# An antibody Fv against a Synechococcales single-stranded DNA-binding protein

Target, a single-stranded DNA-binding protein from Synechococcales: MTASITLVGRAATPLAAVFYESGSVRVTFAVTINRRRFGGPSEPFFLELWGKPAQRAHDEVQLGALIGVVGDLRMQDGKPWILVDRLEVLCAPCSDAAEVA

Starting Fv: VH: DVQLQESGPSLVKPSQTLSLTCSVTGDSITNGLWSWIRKFPGNRLEYMGYVSSSGGTVYNPSLKSRISITRDTSKNQYYLDLNSVTTEDTATYYCANGQLDYWGQGTLVTVSA VL: DIVLTQSPATLSVTPGNSVSLSCRASQSIELALHWYQQKSHESPRLLIKYAYWRESGIPSRFRGRGRGTRFRLSINSVETEDFGMYFCQQALSYPYTFGGGTKLEIK

Co-folded model of the target and the binder:
Amino acid sequence: MTASITLVGRAATPLAAVFYESGSVRVTFAVTINRRRFGGPSEPFFLELWGKPAQRAHDEVQLGALIGVVGDLRMQDGKPWILVDRLEVLCAPCSDAAEVA
Amino acid sequence: DVQLQESGPSLVKPSQTLSLTCSVTGDSITNGLWSWIRKFPGNRLEYMGYVSSSGGTVYNPSLKSRISITRDTSKNQYYLDLNSVTTEDTATYYCANGQLDYWGQGTLVTVSA
Amino acid sequence: DIVLTQSPATLSVTPGNSVSLSCRASQSIELALHWYQQKSHESPRLLIKYAYWRESGIPSRFRGRGRGTRFRLSINSVETEDFGMYFCQQALSYPYTFGGGTKLEIK
């Protein structure tokens, strides 16, 4: 049995893609969530996507993008990771905002 | 089980081209990225570049036009050519997959007159 | 290029004691940092990817932490097989770059 999870977080690494001769694609990357808006520690999760969702994520998700994720939560060696079913880009990175601040 | 193995000459004269082969078993080089890395005396590691599943390449700008990475999918091999070598190119050369979780055993190449 | 600075250059330890190795990046790399071990006459071995995730088969005494510019690799209760070189590597952008390494040696 696996637990279902929905989270919102920011891409914290580039998306690493492996393209297979079969046409399949595997994408992995890390996402962080802010458990506390006022400086609490970020919670990192390792994400894995396959197939067309992986291809779309690789094409659309930039470092720092805000994303919504639905998938199966897994635990490996005490570290959480998510086998992703759905991923949506909620906001592109705010690179211009960072320069103004 | 992915396995990579480097082969080629261990001694190259200055101004010549250093040519190495990486033989891959346990996976097809048409899957993912395939890299070359070198380690200089003194333990400095340098990422040299990769060839992708589509045959495209990305090279470290420090090597500019001296480097070429090619492949032969029928032999499941990919290759490093480094032109116009100097003694500063003496290093242990490794092949590795794109995620750098599988590495060859490394081959020492000495550039000496 | 993103510069990674590892410290200390050499760390002498008695087996059974714990150590912590440092890696600092010249700019934020978020979680895009990997740790490698290289023993004498061997190729590098990936220990930890994305700062936190141990590779399969890596003992739990190896732990990574950090985000942004400051990263650490901890080894609890060092064993004799752990002696060798340790490298950090940034995986944010090409060209990938490596730290200068920390040599872990027997005291």

Binder residues are labelled heavy or light, and all others belong to the target. Numbering is sequential along each chain, not by an antibody scheme. Every structure and effect reported here comes from computational prediction, not measurement.

The site consists of target strands and their neighbouring loops. At the start, CDR-H1 lies along Phe19, Tyr20 and Glu21, while CDR-L1 meets Ala12 and CDR-L3 meets Pro14. CDR-L2 covers a patch that includes Phe29, Pro44, Phe46 and Lys79. Each variant is made from the best design so far, the incumbent, and compared with it.

## Around target Ala12 and Pro14

Q: Is light Leu31Lys a good idea or a bad idea for binding?

A: A bad idea; predicted binding drops sharply. In CDR-L1, the leucine rests against Ala12, and their backbones share a hydrogen bond. With lysine, the complex cannot be modelled reliably. A charge is plausibly unwelcome on this small nonpolar surface.

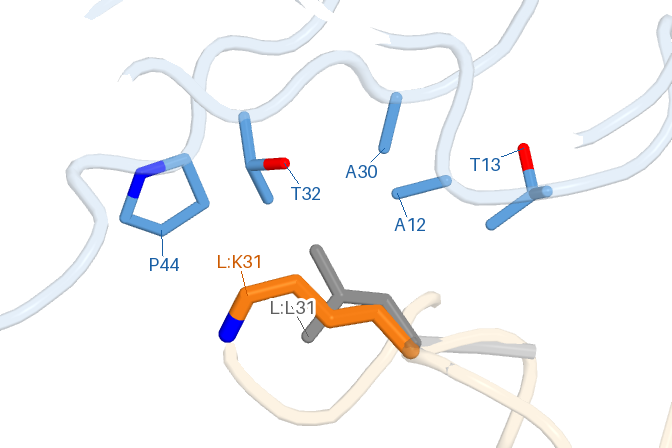
Light Leu31Lys laid onto the earlier design's pose, with the old side chain gray, the new one orange, and target Ala12, Thr13, Ala30, Thr32 and Pro44 blue. Throughout, dashed lines are the polar contacts of just the one model drawn; the text goes by what most predictions agree on, which may be fewer bonds.

Q: Would you call light Ile29Leu a gain or a loss for binding?

A: A predicted gain, and this variant becomes the incumbent. Either side chain at this CDR-L1 position only grazes Ala12, so the contacts do not explain the improvement. Moving the side chain's branch point may help the loop settle.

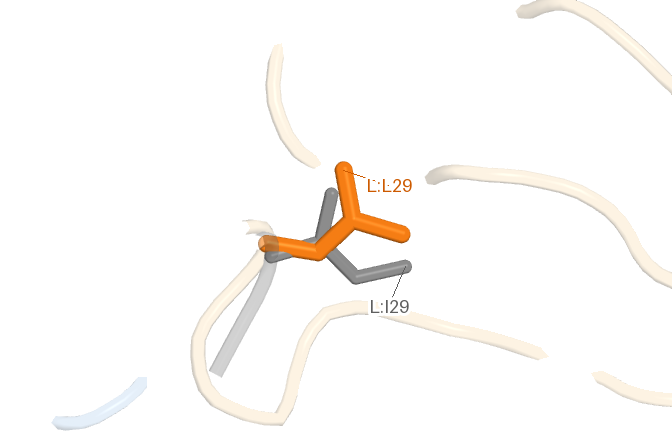
Light Ile29Leu, with no target residue near enough to draw.

Q: Is the light Leu92Gly variant worse at binding than the incumbent?

A: Yes, it is predicted to be far worse. The CDR-L3 leucine lies against the ring of Pro14, and the glycine variant has no dependable placement on the target. Glycine removes the hydrophobic side chain and frees the backbone, and either change could be costly.

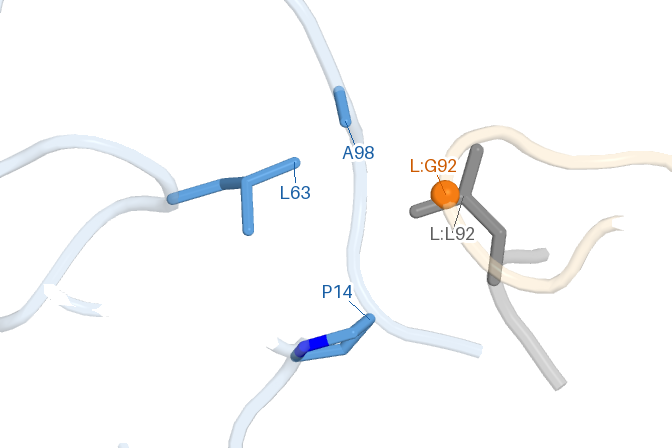
Light Leu92Gly with target Pro14, Leu63 and Ala98.

## CDR-H1 and its surroundings

Q: Does heavy Asn31Arg improve binding, or is it a liability?

A: It is a large predicted liability. The asparagine sits against Tyr20 and hydrogen-bonds to the backbone of Glu21. Arginine leaves the binding arrangement uncertain, perhaps because a long, charged side chain fits poorly so close to the target's backbone.

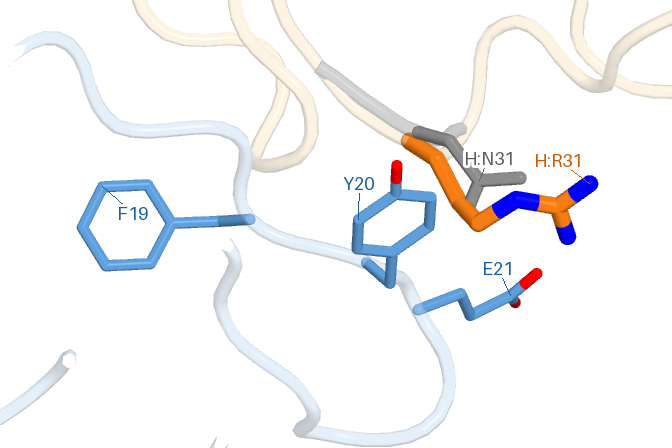
Heavy Asn31Arg laid onto the earlier design's pose, with target Phe19, Tyr20 and Glu21.

Q: What is the verdict on heavy Leu33Gln: tighter, looser or the same binding?

A: Tighter, as computed, and the substitution joins light Leu29 in the incumbent. Neither leucine nor glutamine makes lasting contact with the target here, so contacts offer no explanation. An indirect effect on the shape of CDR-H1 is possible.

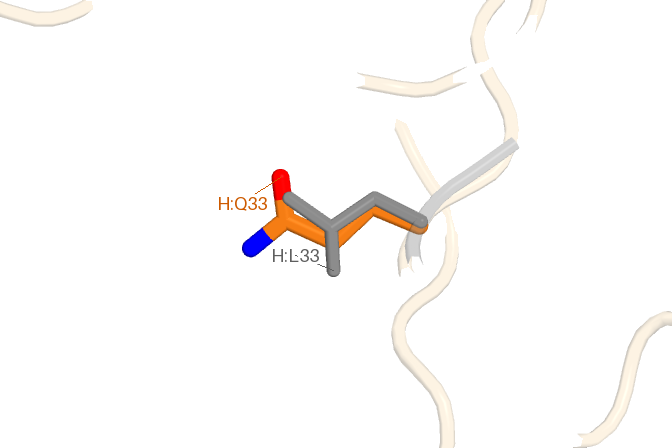
Heavy Leu33Gln, with no target residue near enough to draw.

## Around target Pro44

Q: Hypothetically, would light Tyr52Lys make binding worse or better?

A: Far worse, by prediction. This CDR-L2 position touches Pro44 both before and after. The difference may lie in the quality of that contact: an aromatic ring offers proline a broad, flat face, whereas lysine offers a thin, flexible chain.

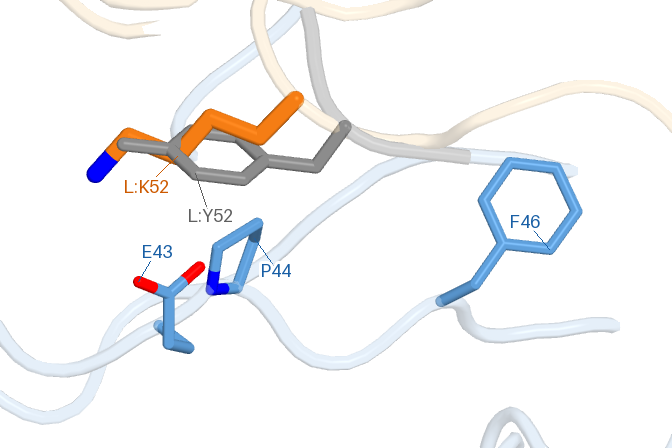
Light Tyr52Lys with target Glu43, Pro44 and Phe46.

Q: Light Leu31Val: good idea or bad idea?

A: A bad idea; modelled affinity falls steeply. In the incumbent, the leucine touches both Ala12 and Pro44. Valine keeps those contacts but loses the backbone hydrogen bond to Ala12, possibly because branching next to the backbone disturbs its alignment. Light Arg67, in the framework, also stops resting against Thr32 and gains a hydrogen bond to the Ser42 backbone.

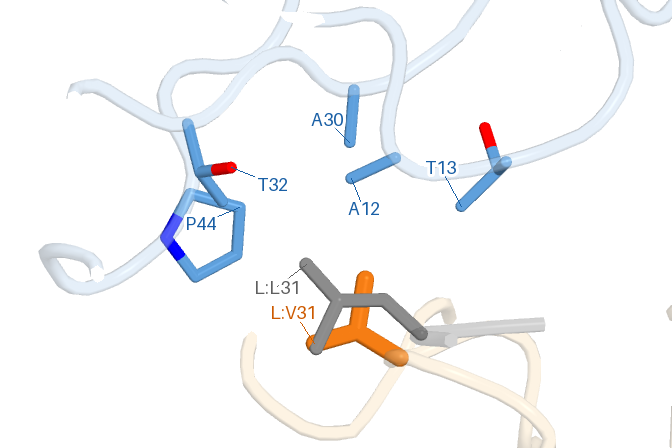
Light Leu31Val with target Ala12, Thr13, Ala30, Thr32 and Pro44.

Q: In your view, are heavy Gly32Ser and light Tyr52Ile together a gain or a loss?

A: A large predicted loss. The glycine shares a backbone hydrogen bond with Phe19, and the tyrosine meets Pro44. The variant yields no trustworthy complex from which to read new contacts. Crowding at the first position or loss of the ring at the second could be responsible, but the pair cannot be separated here.

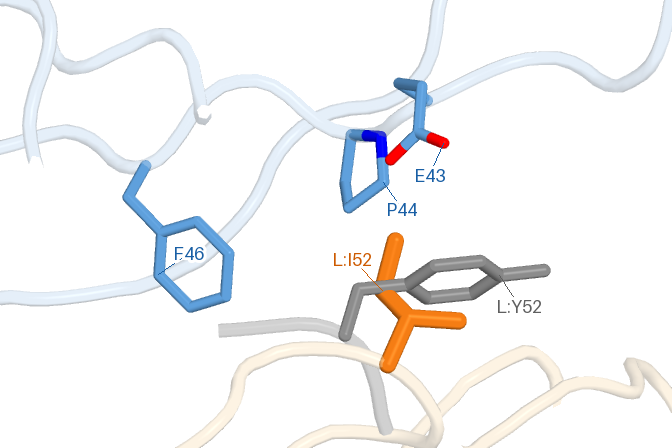
Light Tyr52Ile with target Glu43, Pro44 and Phe46.

## Along target Phe19 to Glu21

Q: Does heavy Asn31Ser leave binding worse than the incumbent's?

A: Yes, predicted binding is worse. Serine preserves both the contact with Tyr20 and the hydrogen bond to the Glu21 backbone, so the contacts alone do not account for the decline. Asparagine's larger amide may simply fit the space better.

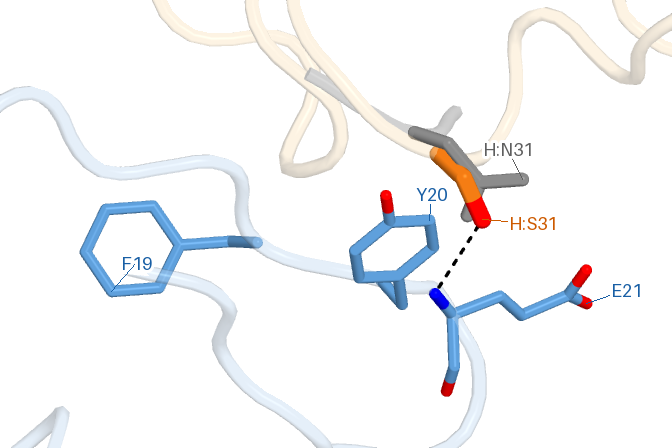
Heavy Asn31Ser with target Phe19, Tyr20 and Glu21.

Q: Do heavy Asn31Tyr and heavy Gln99Tyr together improve binding, or are they a liability?

A: They are a severe liability in the prediction. Heavy Tyr31 still touches Tyr20 but lacks the bond to the Glu21 backbone. The hydrogen bonds from heavy Thr30 to Glu21 and from heavy Gly32 to Phe19 also disappear. In CDR-H3, the glutamine only brushes Ala16, Val18 and Thr28, whereas heavy Tyr99 lies against Ala16 and bonds to the Ala17 backbone. These gains apparently cannot replace the CDR-H1 hydrogen bonds, though neither substitution can be blamed alone.

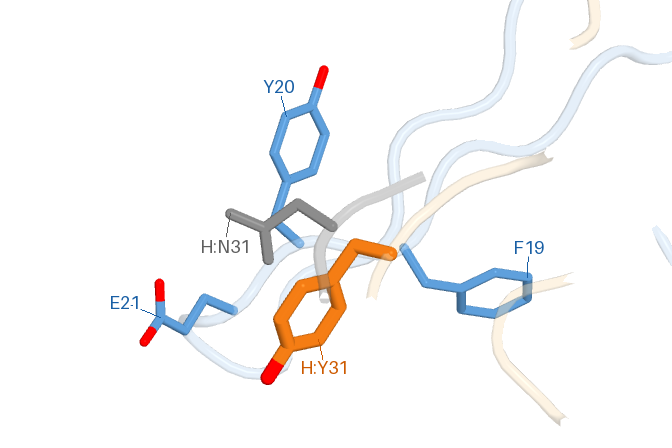
Heavy Asn31Tyr with target Phe19, Tyr20 and Glu21.

## Around target Phe46 and Lys79

Q: What is the verdict on light Tyr52Trp with light Arg54Asp: tighter, looser or the same?

A: Tighter, as modelled, and both enter the incumbent. Where tyrosine meets only Pro44, tryptophan spreads across Ala30, Pro44, Phe45 and Phe46. The arginine places a positive charge near Lys79, whereas aspartate rests against that lysine with the opposite charge. Elsewhere, light Arg67 gains a hydrogen bond to Ser42, and light Leu31 loses contact with Pro44. Broader nonpolar cover and better charge pairing are both plausible causes, but this variant isolates neither.

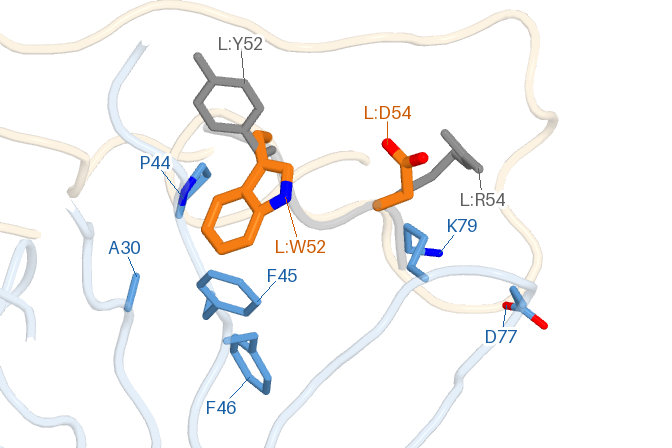
Light Tyr52Trp and light Arg54Asp with target Ala30, Pro44, Phe45, Phe46, Asp77 and Lys79.

Q: Would light Trp53Leu make this Fv a worse binder or a better one?

A: A much worse one, as computed. This CDR-L2 tryptophan spans Phe46, Gln76, Lys79, Pro80 and Trp81, while leucine reaches only Phe46. The Fv shifts on the target, and light Trp52 loses Ala30, Phe45 and Phe46. The large ring seems to anchor the loop in a way that a smaller hydrophobic group cannot.

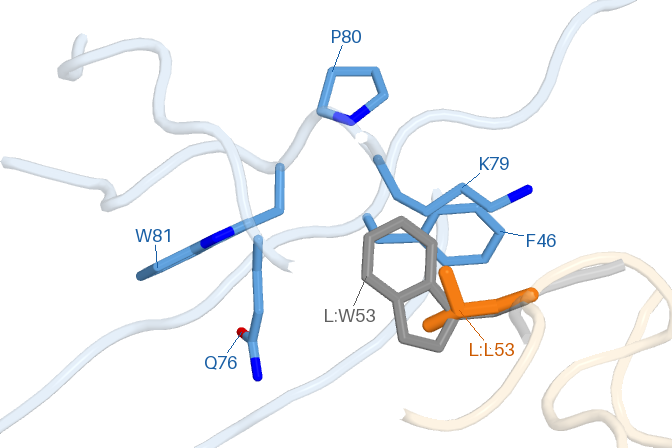
Light Trp53Leu with target Phe46, Gln76, Lys79, Pro80 and Trp81.

## Where CDR-L1 and CDR-L2 meet the target

Q: Is light Leu31Phe a good idea or a bad idea?

A: A bad idea; expected binding drops a long way. Phenylalanine keeps the contact and backbone bond with Ala12 and adds Thr32 and Pro44. Light Trp52 also gains contact with Glu43 and a hydrogen bond from its backbone to Lys79. However, light Glu30 loses Ala12, light Ala32 loses Thr13, and light Tyr50 loses Phe29. The bulkier ring may win its contacts by displacing its neighbours. Taken with lysine and valine, it suggests that leucine's shape matters as well as its hydrophobicity.

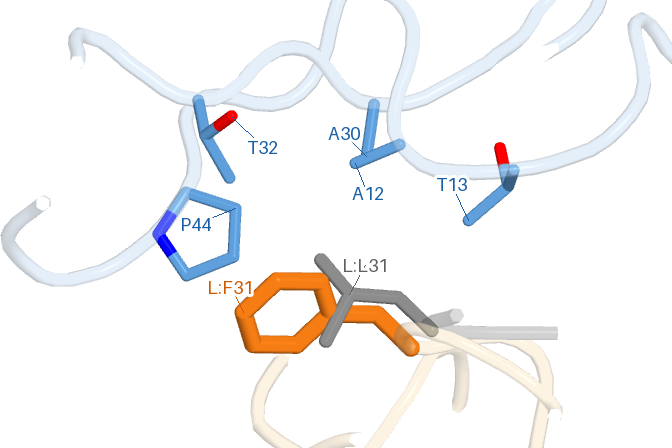
Light Leu31Phe with target Ala12, Thr13, Ala30, Thr32 and Pro44.

Q: Would you judge light Ala32Met a gain or a loss?

A: A large loss, by prediction. The CDR-L1 alanine sets its methyl group against Thr13. With methionine, no reliable bound arrangement emerges, possibly because there is too little room for a long side chain.

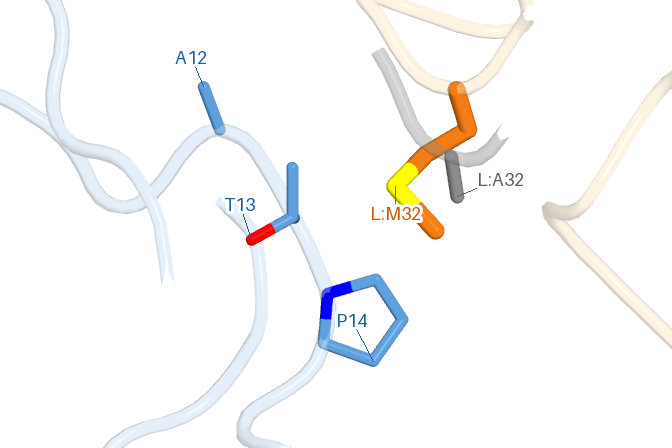
Light Ala32Met with target Ala12, Thr13 and Pro14.

Q: Is the light Trp52Tyr variant worse at binding than the incumbent?

A: Yes, it is predicted to be worse. Tyrosine keeps Pro44 and Phe46, adds Glu43 and bonds through its backbone to Lys79, but gives up Ala30 and Phe45. Because light Asp54 stays in place, this reversal shows that tryptophan contributes in its own right, probably through its wider ring. The aspartate's separate effect remains unknown.

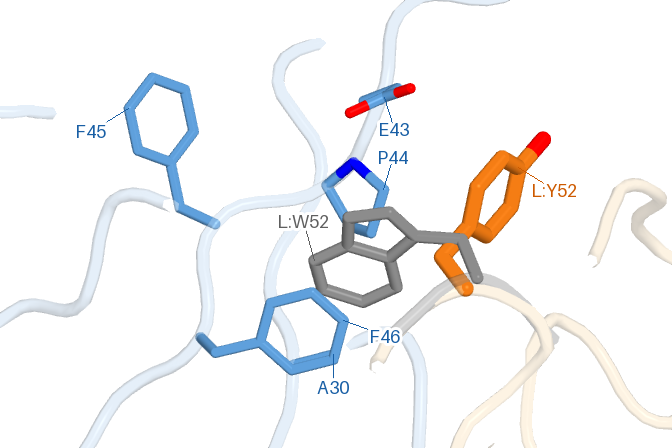
Light Trp52Tyr with target Ala30, Glu43, Pro44, Phe45 and Phe46.

## CDR-H1 near target Val18 and Glu21

Q: Does heavy Gly32Val improve binding, or is it a liability?

A: It is a major predicted liability. Valine gains contact with Val18 but forfeits glycine's backbone hydrogen bond with Phe19, and heavy Thr30 no longer nestles against Glu21. Having no side chain probably lets glycine bring the backbones together, which is also consistent with the paired variant carrying serine here.

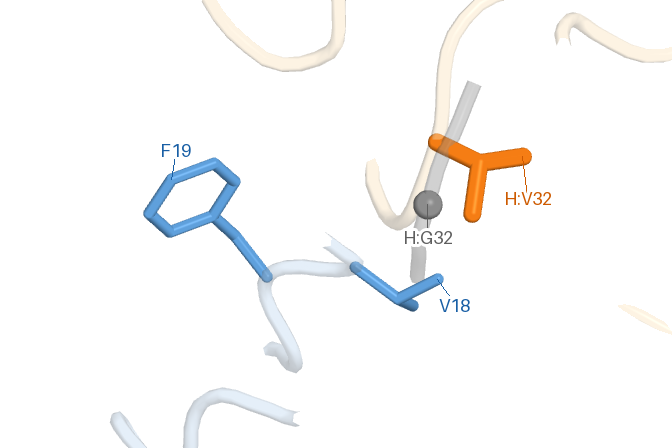
Heavy Gly32Val with target Val18 and Phe19.

Q: What is the verdict on heavy Ser28Met: tighter, looser or the same?

A: About the same, as computed, so the incumbent stays. Serine only skims Glu21, and methionine finds no lasting partner on the target. This CDR-H1 position appears to be peripheral.

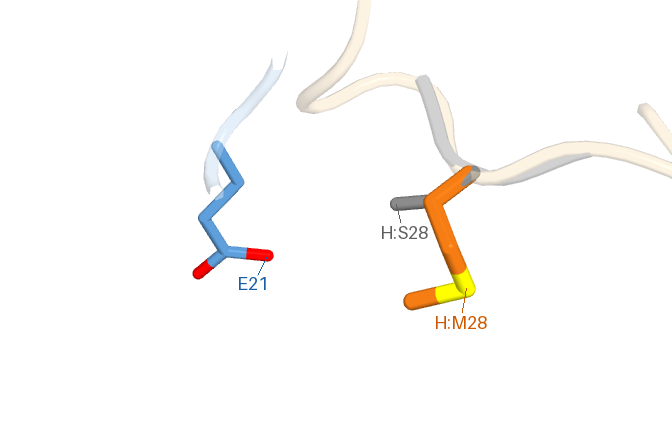
Heavy Ser28Met with target Glu21.

## The whole interface

The best design carries heavy Leu33Gln, light Ile29Leu, light Tyr52Trp and light Arg54Asp. It is predicted to bind far better than the starting Fv, and its interface is modelled with confidence.

Final Fv: VH: DVQLQESGPSLVKPSQTLSLTCSVTGDSITNGQWSWIRKFPGNRLEYMGYVSSSGGTVYNPSLKSRISITRDTSKNQYYLDLNSVTTEDTATYYCANGQLDYWGQGTLVTVSA VL: DIVLTQSPATLSVTPGNSVSLSCRASQSLELALHWYQQKSHESPRLLIKYAWWDESGIPSRFRGRGRGTRFRLSINSVETEDFGMYFCQQALSYPYTFGGGTKLEIK

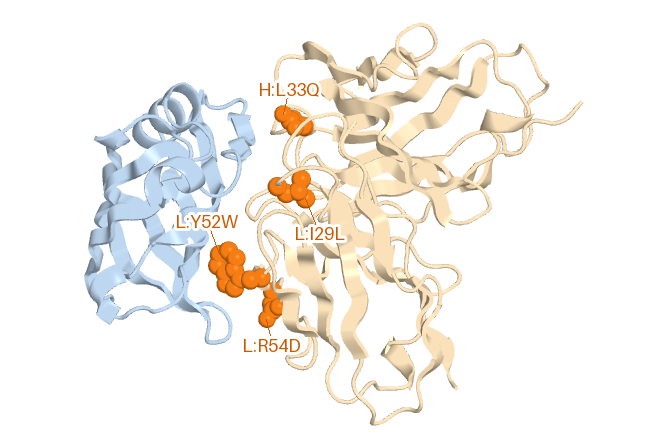
The whole final complex, with the target pale blue, the binder pale orange and the side chains that differ from the start as orange spheres.

The predictions favor broad aromatic side chains over the target's Phe46 region. Light Trp52 and light Trp53 each outperform a smaller replacement, and light Tyr50 lies alongside them. Light Asp54 suits Lys79 in charge, although its benefit is not isolated, and light Arg67 adds hydrogen bonds to Thr32 and Ser42.

Along target Ala12 to Pro14, they favor closely sized nonpolar residues: light Leu31, light Ala32 and light Leu92. Along Phe19 to Glu21, they favor compact residues that preserve the hydrogen bonds: heavy Thr30, heavy Asn31 and heavy Gly32. Light Leu29 and heavy Gln33 are also preferred, despite little or no target contact.

They disfavor placing long positive side chains at light 31, light 52 or heavy 31, enlarging heavy Gly32 or light Ala32, and trimming the hydrophobic anchors. They also disfavor new contacts that come at the expense of the backbone pairing with Phe19 or the fit of neighbouring residues.